# Fitting a minibinder to a clostridial DUF2577 protein

A protein surface that mixes oily side chains with charged ones poses a chemical problem. Covering the oily groups releases water and favors association, but covering a charge is costly unless a partner replaces the water it loses. A 79-residue minibinder faced that problem on a DUF2577 domain-containing protein from Clostridia.

Target sequence: MKDPYVEFINLMKDRGADKNPPSIQIGQMVSANILKIGELQLTSDDFYVADYLKENYKRNLEVDGSTREYITKDGLKAGDTVAVLATEDRQTFIVLCKVDKP

Starting binder: MEEFTERELRLEGALPILAHYLMDPSLSEEDKRVRMELLRQLLSGEDFDRVEEEIKRAKFKSEEEIQRFVEEVGRRLSQ

Predicted structure:
């Protein structure tokens, strides 16, 4: 499985983003595959999703010297508020995490 | 909907990446390097340098130690 962070970082470097830090923004999930940032509505071709936010993503964790497997049960859904990182040219995005403030 | 500052959003994005970086032994060296680069992009230079140095010196022996470290980073940087 291709790591979305690797793909996003490579795009940042290809576009010279080393000189200008990427912006971080708040977004709203319209559906699992549609992200809204302000007036802009993006489809799955326009953004990556952090692997641990994807439904059924498996992750290993070492606990007391033994490895446990963790599986994401729920993915992103309509209504989720998310933190989103954008490339300098604002053409590519990655959803990093769900956010909720008490 | 509650409002978030840019600083809060950066921290909210950084902490899960840091936790994953420290806890998942299946990450390749490239996967680890890329996550560290994302942390550099998300945190201020001073904050990132301190976190990176702490990671290099730490000899984490358990999930509990890693969890405490990540929580302390979150607490320190949220101020």
């Amino acid at each position: 499985m291709k790591d979305p962070y690797v793909e996003f970082i490579n795009l940042m470097k290809d576009r010279g983003a080393d000189k200008n830090p990427p912006s971080i923004q708040i977004g709203q999930m319209v559906s699992a595959n549609i992200l809204k940032i302000g007036e802009l509505q993006l489809t799955s071709d326009d953004f990556y999703v952090a692997d641990y936010l994807k439904e059924n993503y498996k992750r290993n964790l070492e606990v007391d010297g033994s490895t446990r497997e963790y599986i994401t049960k729920d993915g992103l859904k309509a209504g989720d508020t998310v933190a989103v990182l954008a490339t300098e040219d604002r053409q590519t995005f990655i959803v990093l995490c769900k956010v909720d403030k008490p | 909907m509650e409002e978030f500052t840019e600083r809060e959003l950066r921290l909210e994005g950084a902490l899960p990446i840091l936790a994953h970086y420290l806890m998942d032994p299946s990450l390749s060296e490239e996967d680890k390097r890329v996550r560290m680069e994302l942390l550099r992009q998300l945190l201020s230079g001073e904050d990132f340098d301190r976190v990176e140095e702490e990671i290099k010196r730490a000899k984490f022996k358990s999930e509990e130690e890693i969890q405490r470290f990540v929580e302390e980073v979150g607490r320190r940087l949220s101020q």

Every complex here was modelled, and every binding outcome is a prediction drawn from those models, with nothing measured. Residues belong to the binder unless identified as the target's.

## Helix 2 and the preceding loop

Trial 1 put lysine in place of Pro25, glutamine in place of Asp31 and alanine in place of Val34. Their original contacts were unknown, since the starting binder could not be placed reliably. Together the mutations favored predicted binding, and this design became the running best.

In the loop, Lys25 lay against target Glu62. On helix 2, Gln31 hydrogen-bonded to target Asp3, and Ala34 nestled against target Tyr5 and Val6. Removing an acid beside another acid plausibly helped, though no mutation was tested alone.

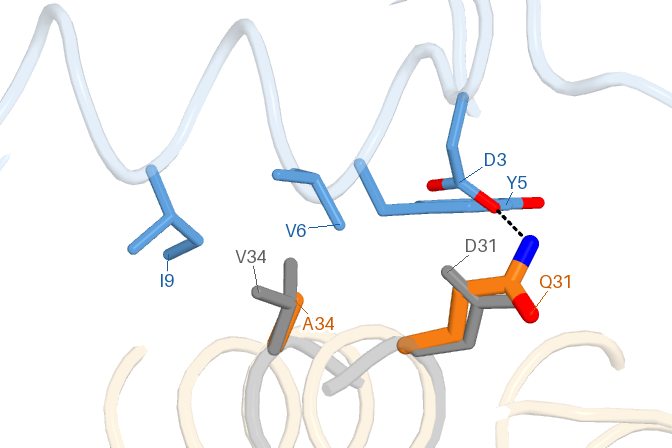
Alanine in place of Val34 and glutamine in place of Asp31 near target Asp3, Tyr5 and Val6, with old side chains gray, new ones orange and target residues blue. Dashes in these pictures mark polar contacts in a single prediction; the text counts only contacts that most of the models share.

## Helix 1 along the target's strands

Trial 2 tried aspartate in place of Glu6, which grazed target Ile24, and valine in place of Glu12, which rested on target Val99. Predicted binding moved in neither direction, so the running best stayed. Asp6 settled against target Ile24, while Val12 only brushed target Cys97 and Val99. Leu9 gained a contact and the N-terminal loop lost some, so the changes may have cancelled.

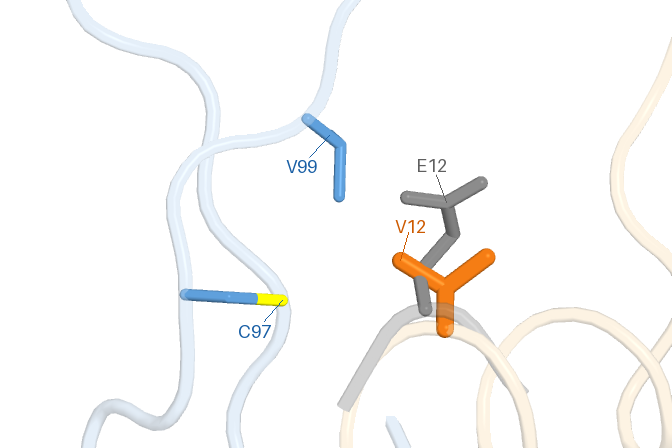
Valine in place of Glu12, beside target Cys97 and Val99.

Trial 3 put isoleucine in place of Arg10 and phenylalanine in place of Met23. Arg10 had hydrogen-bonded to the backbone of target Pro22 and leaned on target Ile24, while Met23 touched target Leu61. The models suggested a less potent binder. Phe23 kept its partner, but Ile10 only skimmed target Ile24 and its side chain could not hydrogen-bond, a likely source of the loss.

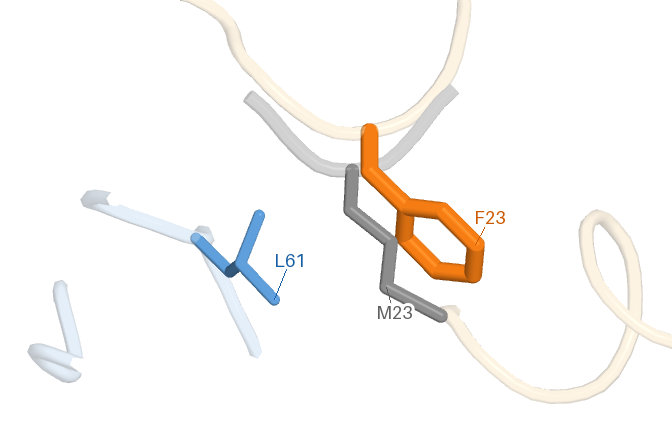
Phenylalanine in place of Met23, beside target Leu61.

Trial 4 brought leucine in place of Glu6, glutamine in place of Leu9 and glutamate in place of Ile66. Glu6 had grazed target Ile24, Leu9 had covered target Ile24, Gln25 and Ile26, and Ile66 on helix 4 had no lasting contact. The modelled binder became less sticky. Gln9 held only target Ile24, the other two found no partner, and N-terminal contacts slipped. A polar amide probably suited this oily strand less than leucine did.

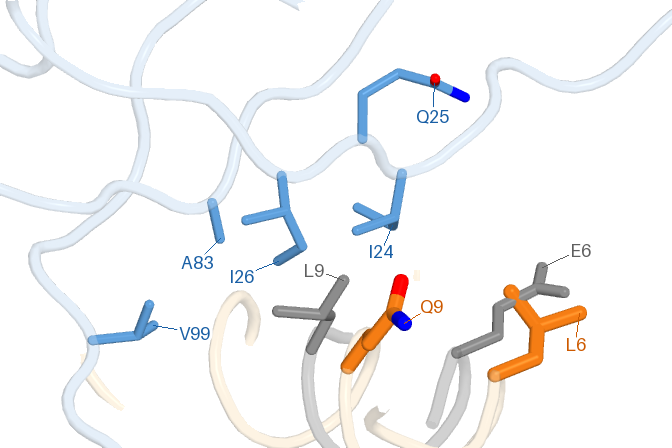
Glutamine in place of Leu9 and leucine in place of Glu6, near target Ile24, Gln25 and Ile26.

Trial 5 put alanine in place of Glu12, alanine in place of Leu22 and arginine in place of Glu71. Only Glu12 had a steady partner, target Val99. The variant was a stronger predicted binder and became the running best.

Ala12 barely reached the target, and the other two stayed clear. Elsewhere, Ile17 and His20 met target Tyr52, while Asp24 approached the like-charged target Asp51. The mutated residues' own contacts did not explain the gain.

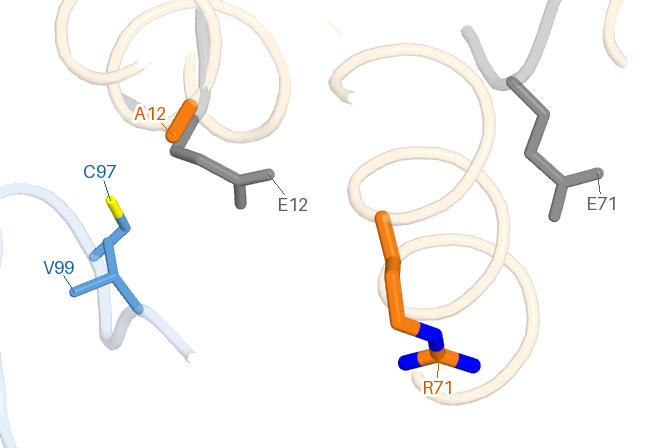
Alanine in place of Glu12 and arginine in place of Glu71, with target Cys97 and Val99.

## Helix 2 and the approach to helix 4

Trial 6 tried methionine in place of Gln41, which touched target Met12 and Pro22, and arginine in place of Lys61, a loop residue against target Asp64. The pair likely won on computed binding and was carried forward. Met41 kept the same neighbors, Arg61 lay on target Val63, and Glu37 gained a salt bridge to target Lys13. Methionine may have matched its nonpolar surroundings better, although either mutation could have contributed.

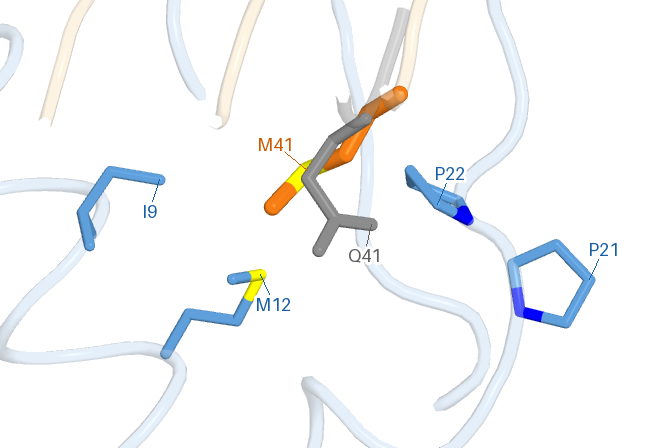
Methionine in place of Gln41, near target Ile9, Met12 and Pro22.

Trial 7 put isoleucine in place of Arg35 and aspartate in place of Glu63. Arg35 had formed salt bridges with target Asp3 and Asp51 while lying on target Tyr5, and Glu63 had paired with target Arg59. Applied to the running best, the mutations strongly disfavored predicted binding. Ile35 still touched the tyrosine, but all those salt bridges vanished. Leaving the target's acids without their positive partner was probably costly.

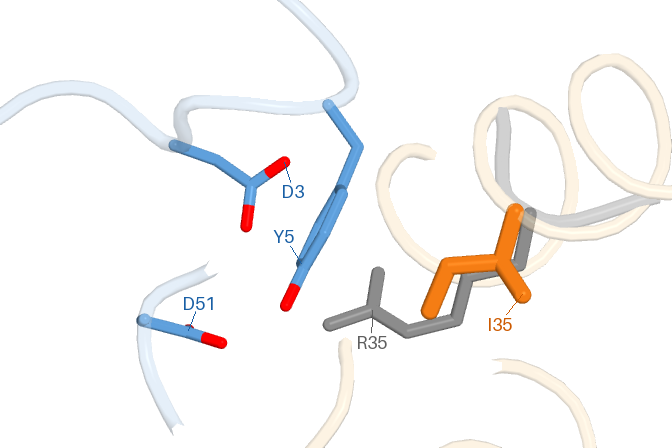
Isoleucine in place of Arg35, with target Asp3, Tyr5 and Asp51.

## Around helix 1 and the flanking loops

Trial 8 introduced glutamate in place of Pro16 and phenylalanine in place of His20. Both old residues had touched target Tyr52, and His20 had also hydrogen-bonded to target Arg59. Predicted binding went downward. Glu16 left the tyrosine for target Cys97, Phe20 made contact without the hydrogen bond, and Glu63 lost its salt bridge. Depriving target Arg59 of polar partners may have outweighed new N-terminal contacts.

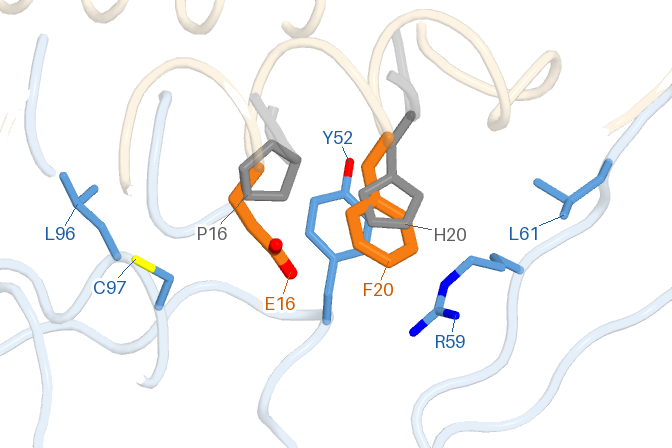
Phenylalanine in place of His20 and glutamate in place of Pro16, near target Tyr52, Arg59 and Cys97.

Trial 9 put tryptophan in place of Phe4, methionine in place of Ile17 and tyrosine in place of Phe60. These had touched target Val99, Tyr5 and, lightly, Val63, respectively. The prediction pointed to lower potency than the running best. All those contacts survived, and Trp4 also reached target Ile26, so the contacts left the decline unexplained.

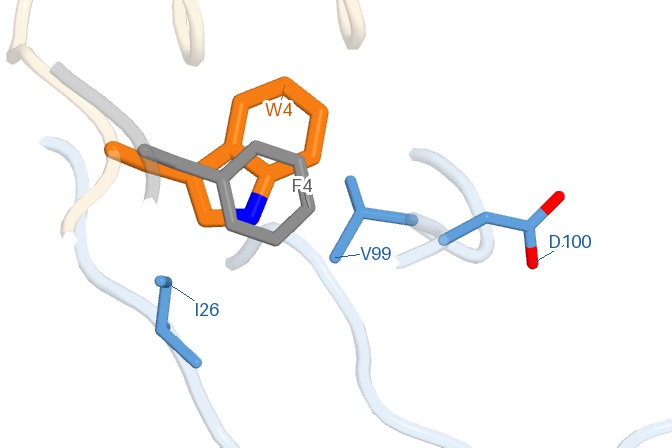
Tryptophan in place of Phe4, near target Ile26, Val99 and Asp100.

Trial 10 combined lysine in place of Leu9, phenylalanine in place of His20 and isoleucine in place of Gln31. Leu9 had covered target Ile24 and Ile26, while His20 and Gln31 had hydrogen-bonded to target Arg59 and Asp3. The binder was computed to be far less sticky, and it had no reliable placement. A charge on an oily patch may have compounded the loss of hydrogen bonding.

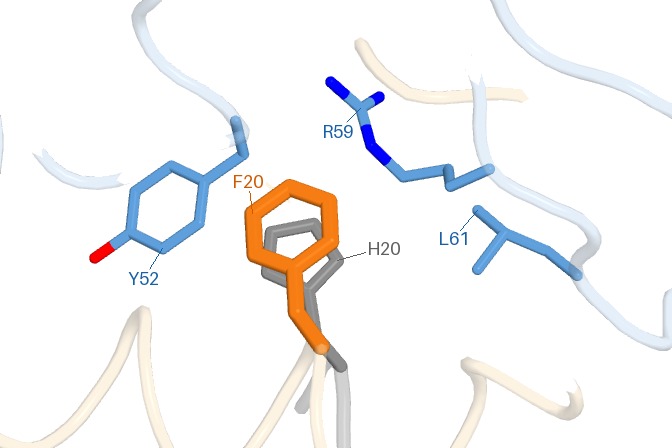
Phenylalanine in place of His20, with target Tyr52, Arg59 and Leu61.

Trial 11 tried asparagine in place of Glu3, by then without a steady partner, and leucine in place of Glu63, which paired with target Arg59. This variant was predicted to bind more strongly and became the running best.

Asn3 just brushed target Pro102, while Leu63, on helix 4, lay against target Leu61 and Tyr70. Phe60 gained a backbone hydrogen bond to target Asp64, and Ile17 reached target Leu96. Leucine seemingly replaced the salt bridge with useful nonpolar contact, which aspartate had not offered in trial 7, though Asn3 may share the credit.

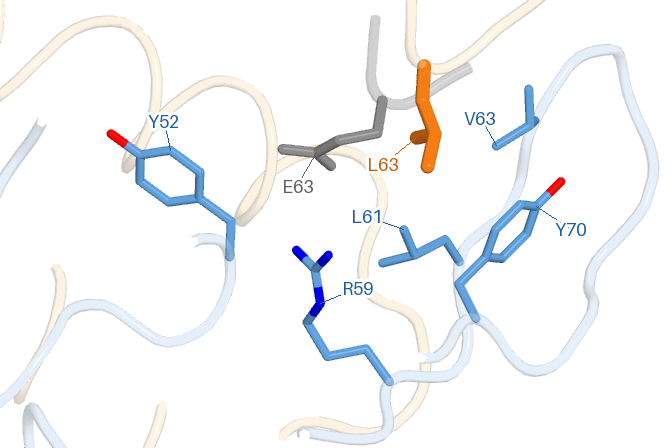
Leucine in place of Glu63, near target Arg59, Leu61 and Tyr70.

## The target's N-terminal helix and its surroundings

Trial 12 put glutamate in place of Asp24, proline in place of Glu37 and glycine in place of Ser62. Asp24 had rested on target Leu61 near target Asp51, Glu37 had engaged target Ile9 and Lys13, and Ser62 had grazed target Val63. Against the running best, the set lost heavily on predicted binding. Glu24 hydrogen-bonded to the backbone of target Asn60 and Gly62 stayed marginal, but Pro37 had no lasting contact. Besides removing a salt bridge, proline may have distorted helix 2.

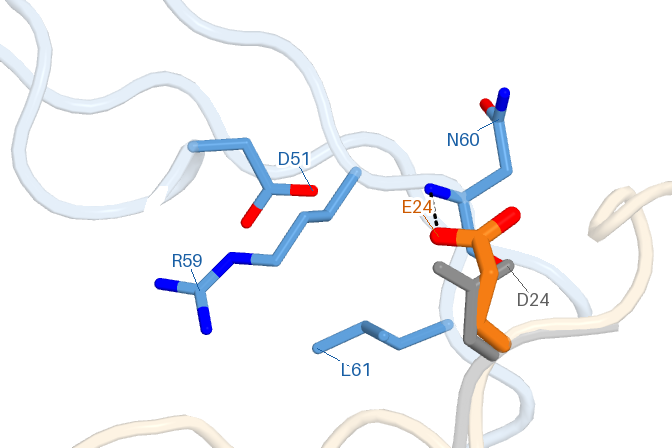
Glutamate in place of Asp24, near target Asp51, Asn60 and Leu61.

Trial 13 brought proline in place of Gln31, glutamine in place of Arg35 and glutamate in place of Leu38. Gln31 and Arg35 had partnered the target's acids, and Leu38 had sat against target Tyr5 and Phe8. The mutations sharply disfavored modelled binding, leaving no trustworthy complex. Helix 2 had lost a positive charge and gained a negative one facing aromatic rings, both plausible penalties.

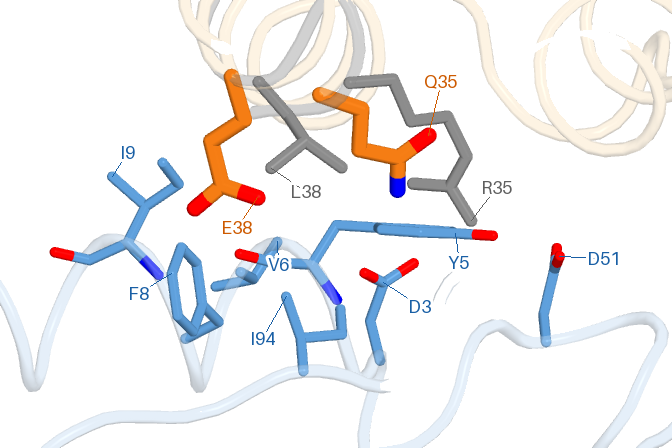
Glutamate in place of Leu38 and glutamine in place of Arg35, laid onto the earlier design's pose near target Asp3, Tyr5, Phe8 and Asp51.

Trial 14 put phenylalanine in place of Gly13, on helix 1 just touching target Leu96 and Cys97, and tyrosine in place of Ala34, against target Tyr5 and Val6. Predicted binding fell steeply, and the binder's position became uncertain. One or both rings probably needed more room than the interface allowed.

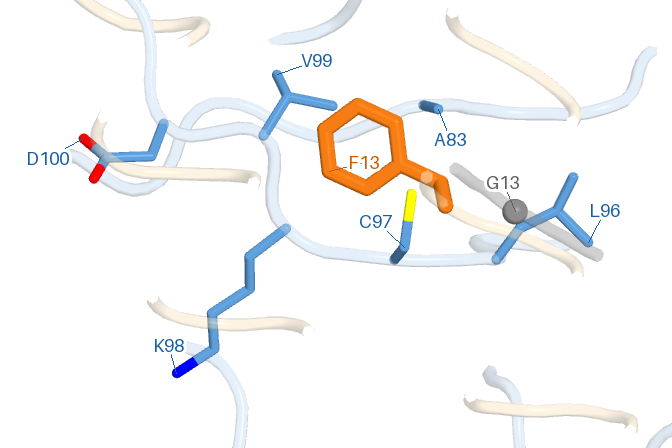
Phenylalanine in place of Gly13, laid onto the earlier design's pose near target Leu96, Cys97 and Val99.

Trial 15 tried tyrosine in place of Phe4, which rested on target Val99, and asparagine in place of Leu38, which met target Tyr5 and Phe8. The models suggested a far less potent binder and could not dock it convincingly. A polar amide likely made a poor partner for the target's rings, although the new tyrosine could also have mattered.

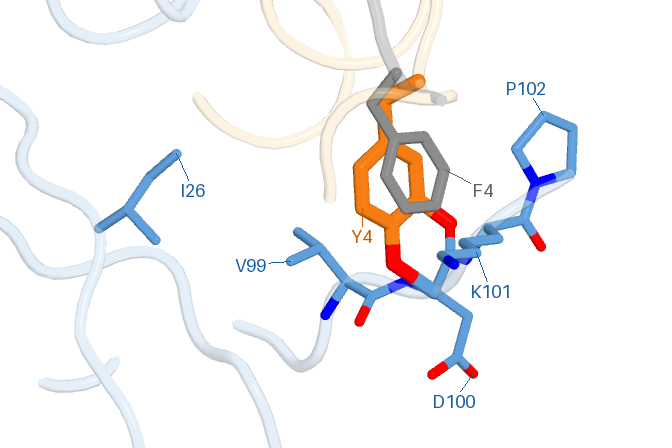
Tyrosine in place of Phe4, near target Ile26, Val99 and Lys101.

Trial 16 put leucine in place of Glu30, beside target Val6, and valine in place of Leu38, against target Tyr5 and Phe8. The modelled binder became much less sticky. Leu30 kept its neighbor, Val38 traded target Phe8 for target Ile9, and His20 lost its hydrogen bond. Since valine is also nonpolar, position 38 may have needed leucine's reach and shape as well as its oiliness.

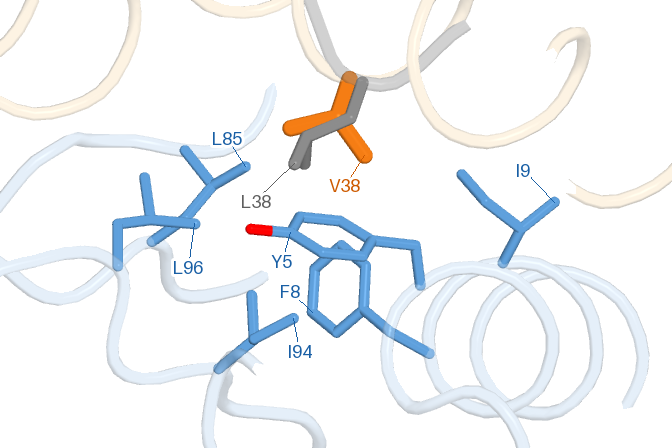
Valine in place of Leu38, near target Tyr5, Phe8 and Ile9.

## The whole interface

The best design came from trial 11 and was predicted to bind far better than the start, with a confidently modelled interface. It carried Asn3, Ala12, Ala22, Lys25, Gln31, Ala34, Met41, Arg61, Leu63 and Arg71.

Final binder: MENFTERELRLAGALPILAHYAMDKSLSEEQKRARMELLRMLLSGEDFDRVEEEIKRAKFRSLEEIQRFVREVGRRLSQ

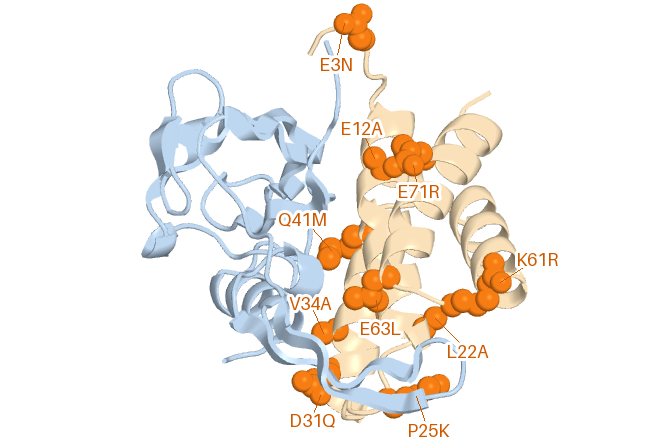
The final complex, with the target pale blue, the binder pale orange and side chains that differ from the start as orange spheres.

Because mutations came in groups, preferences at single positions remain inferences. On helix 2, the predictions favored a small residue at 34, leucine at 38 against target Tyr5 and Phe8, and nonpolar methionine at 41. Around these they favored polar partners: Gln31 for target Asp3, Arg35 for target Asp3 and Asp51, and Glu37 for target Lys13.

Along the target's strands, they favored nonpolar side chains at 9, 16 and 63, hydrogen bonding from Arg10 and His20, and Lys25 paired with target Glu62. They argued against bulky rings at 13 and 34, prolines in helix 2, polar residues at 9 or 38, a shorter side chain at 38, and giving up a polar partnership without gaining good packing in return.